How does a small protein grip a surface where acidic side chains crowd around aromatic rings? Carboxylates are costly to take out of water without a partner, while rings offer nonpolar faces to cover. This site belongs to a large polyvalent protein-associated domain-containing protein from Bacillota, and the sequence shown may be one domain of it.

Target: MNTRICYLYRDSDNYKVHNMCVIHGELTDSQIDQILECCDMGEYFIPSQVGLPERKFDEFDSERDHCWFELNRDGFESCNQEADTFLTAEQLTANFQACKNNWRDDLAPNGMEGPTL

Starting minibinder, 94 residues: QSSGEIELKLKFTHAGFNFELEIDKEGNSILKISPSPSFYERLKIPRIEDEEPDLDFRQNFFSFNKNGLRIMARIGLDPETGEVTIIKHLVKRL

Folding the sequences together gives this model.
């Protein structure tokens, strides 16, 4: 049994790109609780910093784009699909824990705004 | 109006919205957000071909850095009145 994880990219105007990745092993309810607690506002995270793929719009838009993705409890589902990555449930949980209060949005263009924002 | 002595007050425009942010000495923040005319002009050109943003259940999201602060907010917007409800927000020192 593996875990399918669905997460959302939403630009500032509410245009959406749905993301999905299947990892090795089942996440327990406790692991899901920990993962969501590590997200900013219990919901926002940066997938590449925890080893998950990122899908956004093909063309960057400096007015609408940013680096944050949304994760919710209903985005986790146990499944029999082959994993898309080498990440395990334990490794993914540890990756989120390492990012708690330490998310790096200063490496992305839309994380830096000028005075006129 | 804040619940404590104001340490920082900012007014600026970002992503077609006007922001007013106050932070007191205890670190509590009050954020006010309103749409500007430039936001409504931007909506005339859809980002996804043949699709408009979901205006009936509009939830705008902002994430940017300003004056050494990380600012994130998800809002509900009534496009007819311009009324904004802040669903959640975060203001952190970088």
């Amino acid at each position: 049994m593996n875990t399918r994880i669905c997460y959302l990219y939403r630009d500032s105007d509410n245009y959406k790109v749905h993301n999905m990745c299947v990892i090795h092993g089942e996440l327990t309810d406790s692991q899901i609780d920990q993962i969501l607690e590590c997200c900013d506002m219990g919901e926002y995270f940066i997938p590449s910093q925890v080893g998950l793929p990122e899908r956004k719009f093909d063309e960057f838009d400096s007015e609408r784009d940013h680096c944050w993705f949304e994760l919710n409890r209903d985005g986790f589902e146990s499944c029999n699909q082959e994993a898309d990555t080498f990440l395990t449930a334990e490794q993914l949980t540890a990756n989120f824990q390492a990012c708690k209060n330490n998310w790096r949005d200063d490496l992305a263009p839309n994380g830096m705004e000028g005075p006129t924002l | 109006q804040s619940s404590g002595e104001i340490e920082l007050k900012l007014k600026f425009t970002h992503a077609g919205f006007n922001f007013e942010l106050e932070i007191d000495k205890e670190g509590n923040s009050i954020l006010k957000i309103s749409p500007s005319p430039s936001f409504y002009e931007r909506l005339k050109i859809p980002r996804i071909e043949d699709e408009e943003p979901d205006l009936d259940f509009r939830q705008n999201f902002f994430s940017f850095n300003k004056n050494g602060l990380r600012i994130m907010a998800r809002i509900g917007l009534d496009p007819e009145t311009g009324e904004v409800t802040i669903i959640k927000h975060l203001v952190k020192r970088l």

All structures and outcomes here are computed, and none has been tested by experiment. Each candidate mutates the binder and is compared with the running best, initially the starting design.

## Candidate 1

Problem: What follows from leucine in place of Asp54 and histidine in place of Arg70?

Solution: The candidate is predicted to bind worse. On binder strand 5, Arg70 lies against the target's Trp68 and forms a salt bridge with its Asp105; histidine keeps only a hydrogen bond to Asp105. Loop position 54 loses a glancing contact with target Asn14. The missing salt bridge is a plausible cause, though neither mutation is tested alone.

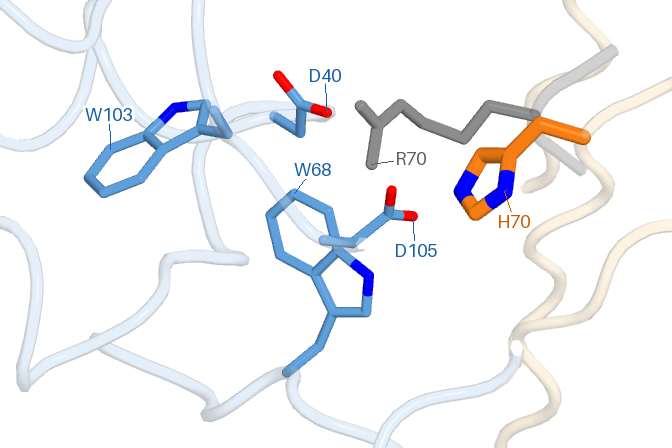
Histidine (orange) in place of Arg70 (gray), with target Asp40, Trp68, Trp103 and Asp105 in blue. The close-ups each come from a single predicted structure, whose polar contacts are dashed; a bond that most other predictions lack is treated as absent in the text.

## Candidate 2

Problem: How does phenylalanine in place of Pro46 fare?

Solution: It scores below the running best. This loop proline only grazes target Tyr15, whereas phenylalanine rests against it. However, binder Arg47 loses its packing with that tyrosine and its salt bridge to target Asp11, and binder Arg42 parts from target Glu63. The new contact seems to come at its neighbours' expense.

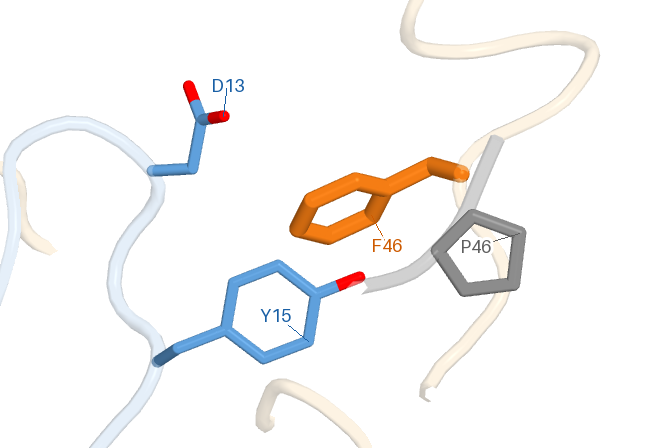
Phenylalanine in place of Pro46, with target Asp13 and Tyr15.

## Candidate 3

Problem: What happens with tyrosine in place of Arg47 and glutamate in place of Asp54?

Solution: Predicted binding is worse. From its loop, Arg47 pairs with the target's Asp11 and Asp65, hydrogen-bonds to its Glu59 backbone and lies against its Tyr15, Phe57 and Arg64. Tyrosine merely brushes Phe57 and Glu59. Binder Glu54 gains a salt bridge and a backbone hydrogen bond with target Lys16, apparently too little compensation.

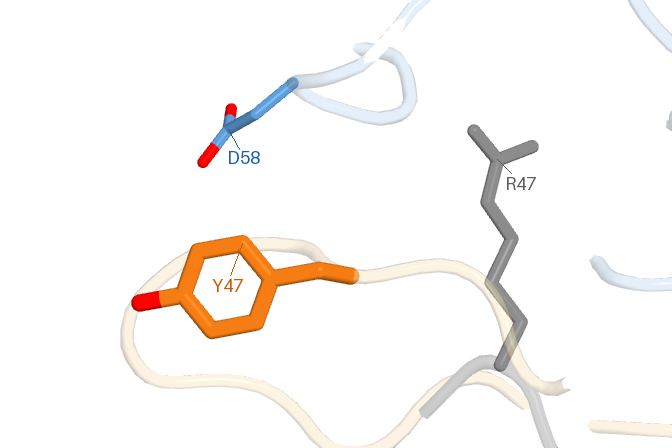
Tyrosine in place of Arg47, with target Asp58 and the old binder overlaid on the new pose.

## Candidate 4

Problem: What is the effect of tyrosine in place of His14 and phenylalanine in place of Arg58?

Solution: This candidate is predicted to bind better, and both mutations carry forward. On strand 1, His14 has no steady partner, while tyrosine hydrogen-bonds to the backbone of target Ser62. In a loop, Arg58 hardly reaches target Asn14, while phenylalanine covers the target's Asp13 and Asn14. The hydroxyl's reach and the ring's flat face may both help, but their shares cannot be separated.

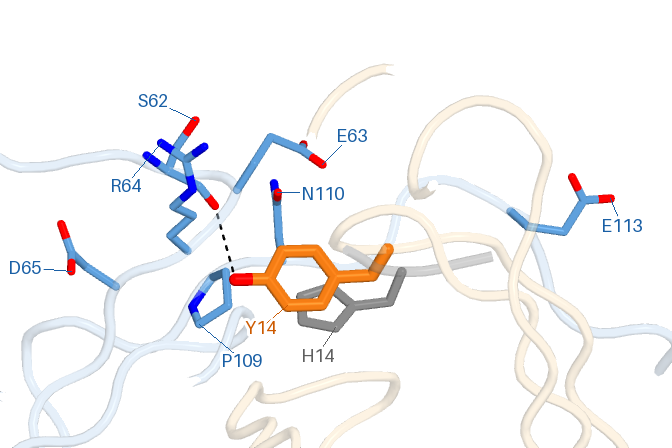
Tyrosine in place of His14, with target residues including Ser62, Glu63, Arg64 and Asp65.

## Candidate 5

Problem: How does leucine in place of Phe61 compare?

Solution: It scores below the running best. On strand 4, Phe61 nestles among the target's Tyr44, His66 and Trp68. Leucine loses His66, and the binder's adjacent Phe62 and Ser63 also lose packing. Despite new contacts elsewhere, the result suggests that this aromatic cluster prefers a ring to a smaller, branched side chain.

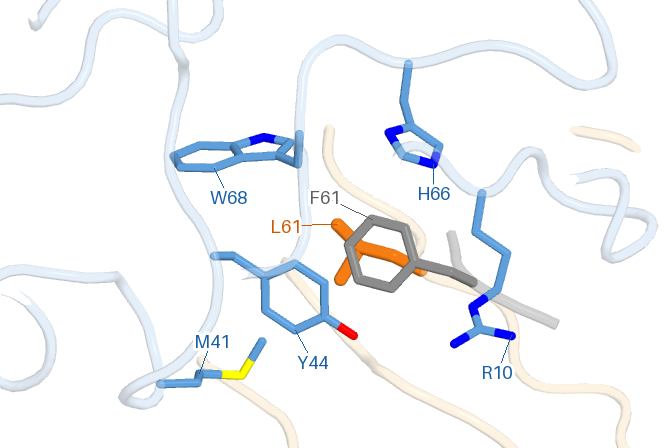
Leucine in place of Phe61, with target Arg10, Met41, Tyr44, His66 and Trp68.

## Candidate 6

Problem: What if proline in place of Asp56 accompanies leucine in place of Phe61?

Solution: The pair is predicted to bind far worse. Leucine now keeps target Tyr44 and His66 but loses Trp68, and binder Arg70 lets go of target Trp103 and Asp105. Loop position 56 has no steady target contact either way, so proline may add to the penalty by restricting the backbone.

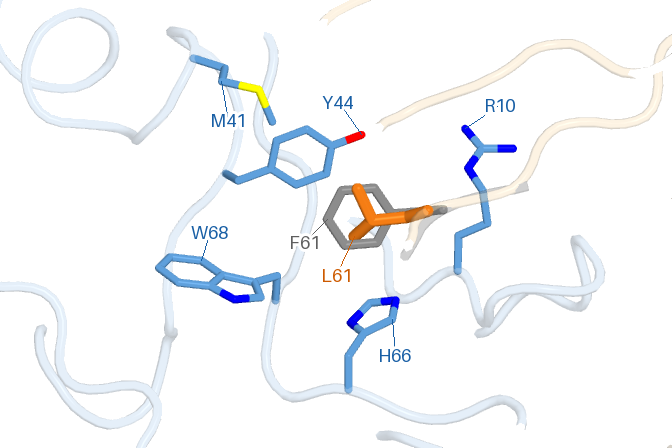
Leucine in place of Phe61 in this double mutant, with target residues including Tyr44, His66 and Trp68.

## Candidate 7

Problem: What does tyrosine in place of Arg70 do?

Solution: The design is predicted to bind worse. In the running best, Arg70 bridges to the target's Asp40 and Asp105 and hydrogen-bonds to its Trp103 backbone. Tyrosine preserves only the packing against target Trp68. Together with the histidine candidate, this points to a need for positive charge here.

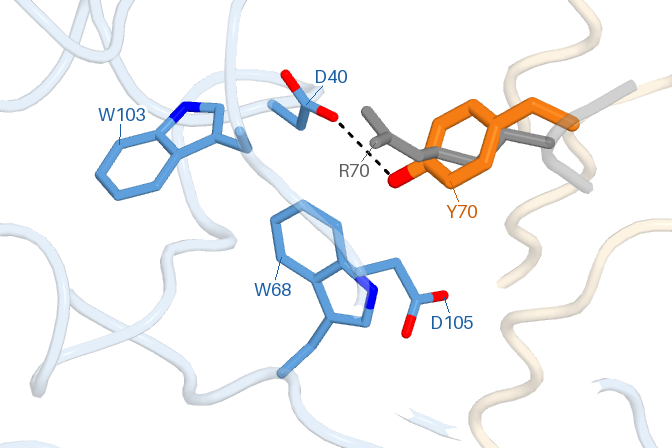
Tyrosine in place of Arg70, with target Asp40, Trp68, Trp103 and Asp105.

## Candidate 8

Problem: Where does leucine in place of Pro46 leave the design?

Solution: It scores far below the running best. Both residues only skim target Tyr15, but the binder shifts. Its Arg47 loses a backbone hydrogen bond to Tyr15 and its Arg42 leaves target Glu63 and Arg64, while new backbone bonds form to target Asn14. Proline's rigidity probably helps position those arginines.

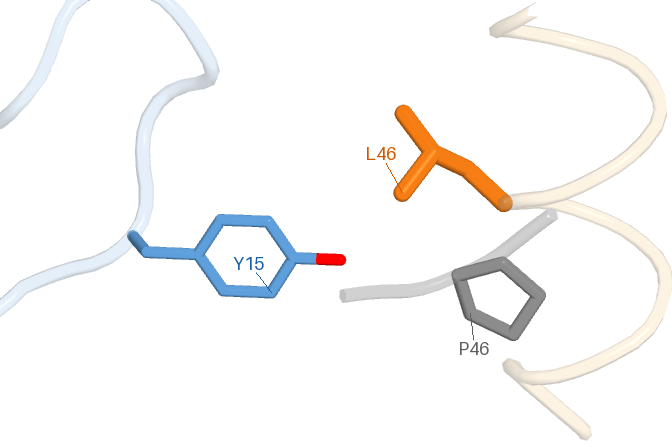
Leucine in place of Pro46, with target Tyr15 and the old binder overlaid on the new pose.

## Candidate 9

Problem: What comes of glutamine in place of Arg47 and threonine in place of Lys88?

Solution: Predicted binding is far worse. No reliable arrangement of the complex emerges, so the new contacts are unknown. Beforehand, Arg47 pairs with target Asp11 and Asp65, while Lys88, on strand 6, pairs with target Glu43 and leans on target Met41. Removing both charges plausibly undermines docking to an acidic surface.

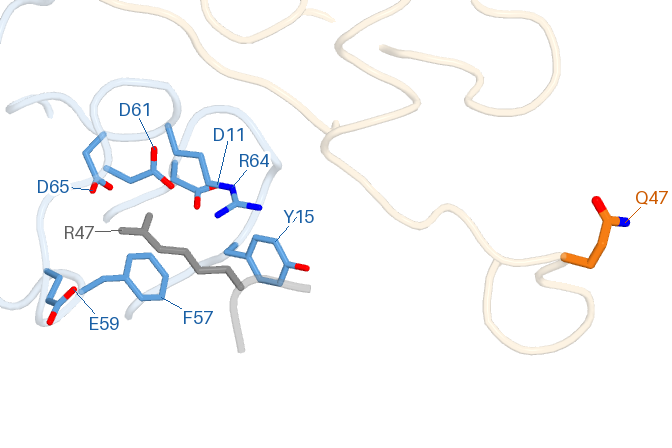
Glutamine in place of Arg47, overlaid on the earlier pose, with target residues including Asp11, Tyr15, Phe57 and Asp65.

## Candidate 10

Problem: How does glycine in place of Ala15 fare?

Solution: It scores about level with the running best and is not kept. This loop residue hydrogen-bonds to target Glu63 through its backbone, as glycine also does, so the methyl group appears dispensable. Binder Arg42 loses its salt bridge to that glutamate at no evident cost.

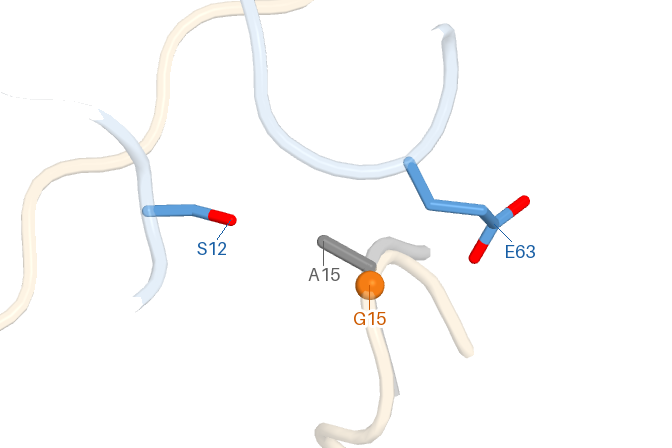
Glycine in place of Ala15, with target Ser12 and Glu63.

## Candidate 11

Problem: What results from tyrosine in place of Gln1 and isoleucine in place of Pro46?

Solution: The candidate is predicted to bind worse. Position 1 has no lasting target contact, and isoleucine, like proline, scarcely meets target Tyr15. Nearby, binder Arg42 and Ile48 lose their packing against target Arg64 and Tyr15, respectively. That fits a loop-shaping role for proline, although the terminal mutation may contribute.

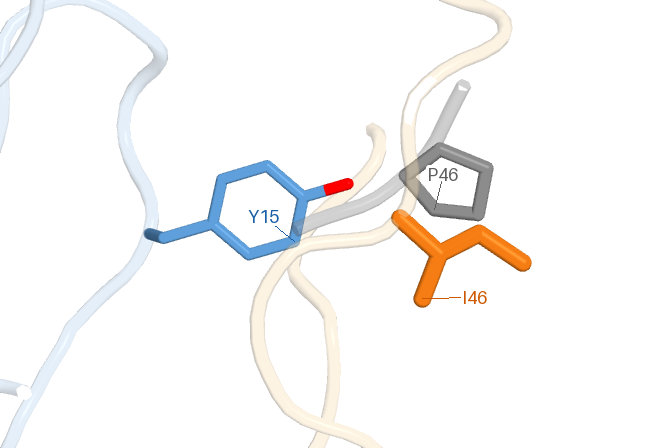
Isoleucine in place of Pro46, with target Tyr15.

## Candidate 12

Problem: What is the effect of lysine in place of Leu10?

Solution: The mutant scores below the running best. Neither residue steadily engages the target from this strand 1 position, yet binder Tyr14 and Arg70 lose their hydrogen bonds to target Ser62 and Trp103, respectively. A charge replacing a nonpolar side chain may unsettle the binder's own packing.

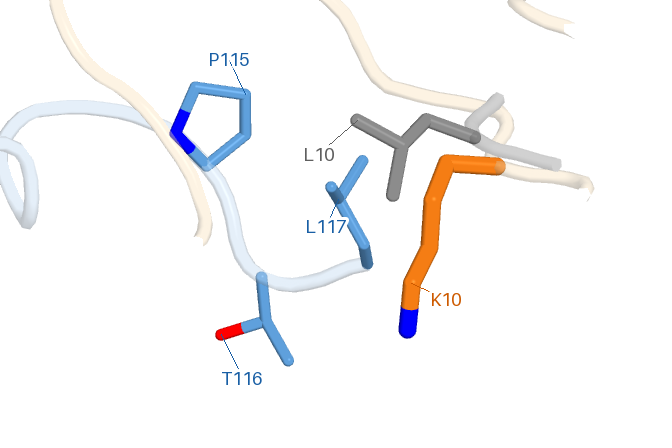
Lysine in place of Leu10, with target Pro115, Thr116 and Leu117.

## Candidate 13

Problem: What happens with glycine in place of Gln1?

Solution: It is predicted to bind worse. The binder's first residue makes no steady target contact before or after, so the contacts do not explain this result.

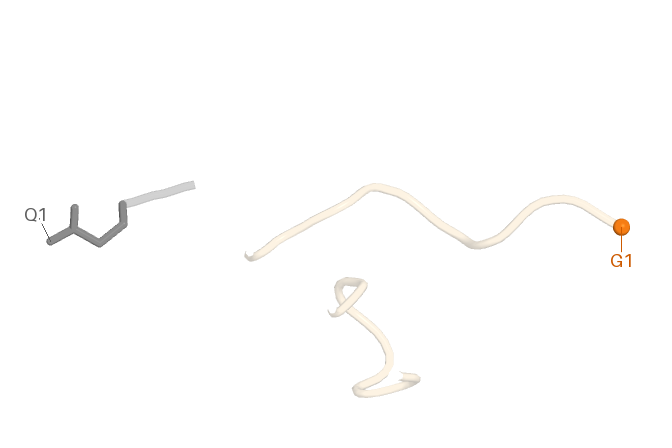
Glycine in place of Gln1, with the old binder overlaid on the new pose and no target residue near enough to draw.

## Candidate 14

Problem: How do isoleucine in place of Lys11 and leucine in place of Arg47 perform?

Solution: Together they score far below the running best. Leucine still lies against target Tyr15 but loses arginine's salt bridges and hydrogen bonds, and the binder shifts. Position 11, on strand 1, has no steady target partner either way. Losing Arg47 is the likelier cause, as every candidate lacking it suffers, though each carries a second mutation.

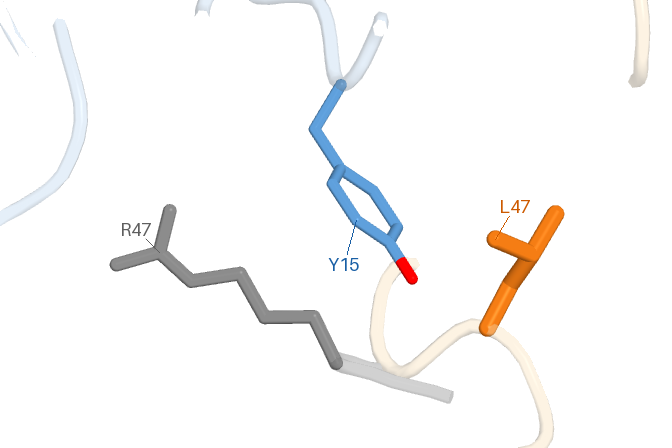
Leucine in place of Arg47, with target Tyr15 and the old binder overlaid on the new pose.

## Candidate 15

Problem: What does alanine in place of Ser63 do?

Solution: The design scores above the running best, and the mutation carries forward. On strand 4, serine touches the target's His66 and hydrogen-bonds to its Trp68. Alanine gives up that bond and sits against both rings. A small nonpolar group seems to suit this spot, perhaps because the hydrogen bond does not repay stripping water from the hydroxyl.

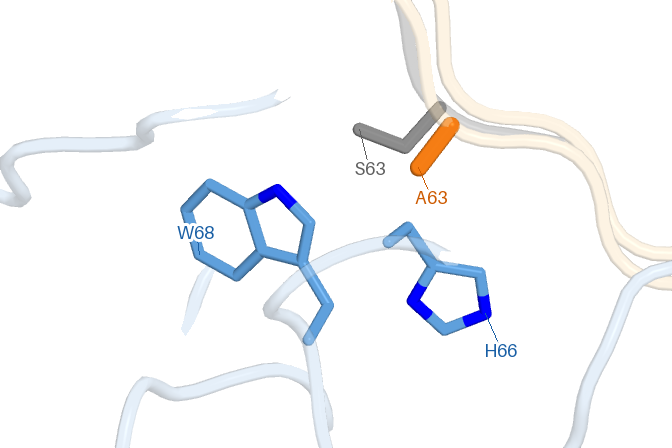
Alanine in place of Ser63, with target His66 and Trp68.

## Candidate 16

Problem: How does lysine in place of Glu26 compare?

Solution: Predicted binding is essentially unchanged, and the mutation is not kept. This loop position has no steady target contact with either charge, although binder Asn65 newly touches target Thr116. Positive charge away from the interface appears to add little.

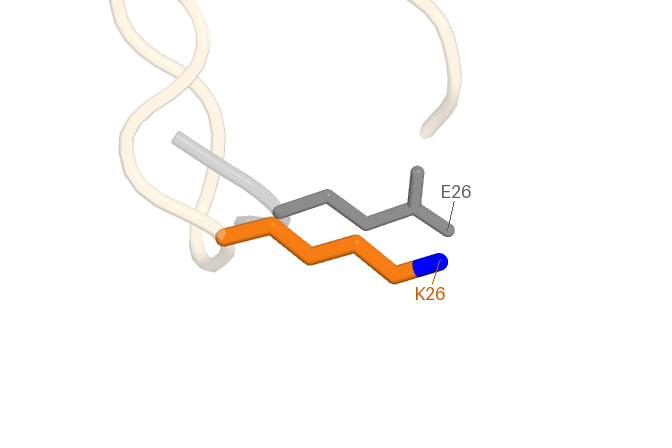
Lysine in place of Glu26, with no target residue near enough to draw.

## What this target wants

The overall best is candidate 15, with tyrosine in place of His14, phenylalanine in place of Arg58 and alanine in place of Ser63. It is predicted to bind far better than the starting design, through a confidently modelled interface.

Final design: QSSGEIELKLKFTYAGFNFELEIDKEGNSILKISPSPSFYERLKIPRIEDEEPDLDFFQNFFAFNKNGLRIMARIGLDPETGEVTIIKHLVKRL

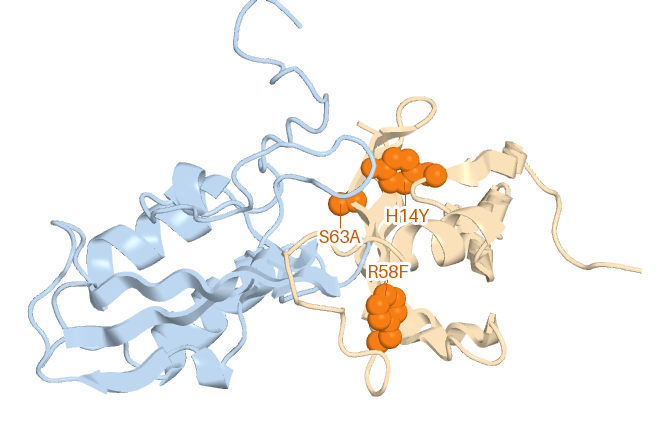
The final complex, with the target pale blue, the binder pale orange and side chains that differ from the start as orange spheres.

The predictions favor long, positive side chains that meet specific carboxylates. Binder Arg47 pairs with target Asp11 and Asp65, and binder Arg70 with target Asp40 and Asp105, each also lying against aromatic surface. The binder's Arg42, Arg74 and Lys88 add further salt bridges, though none is tested alone.

Against the target's Tyr44, His66 and Trp68, they favor nonpolar packing, with a ring at binder position 61 and a small alanine at 63, alongside binder Met72. The binder's Tyr14 and Phe58 are favored as a pair, adding a hydrogen bond and further packing, and its Pro46 seems to hold the neighbouring loop in shape.

The predictions argue against neutral replacements for the arginines at binder positions 47 and 70, bulky nonpolar residues at 46 and leucine at 61. Even positions without target contacts call for care, since lysine at 10 and glycine at 1 are each predicted to bind worse.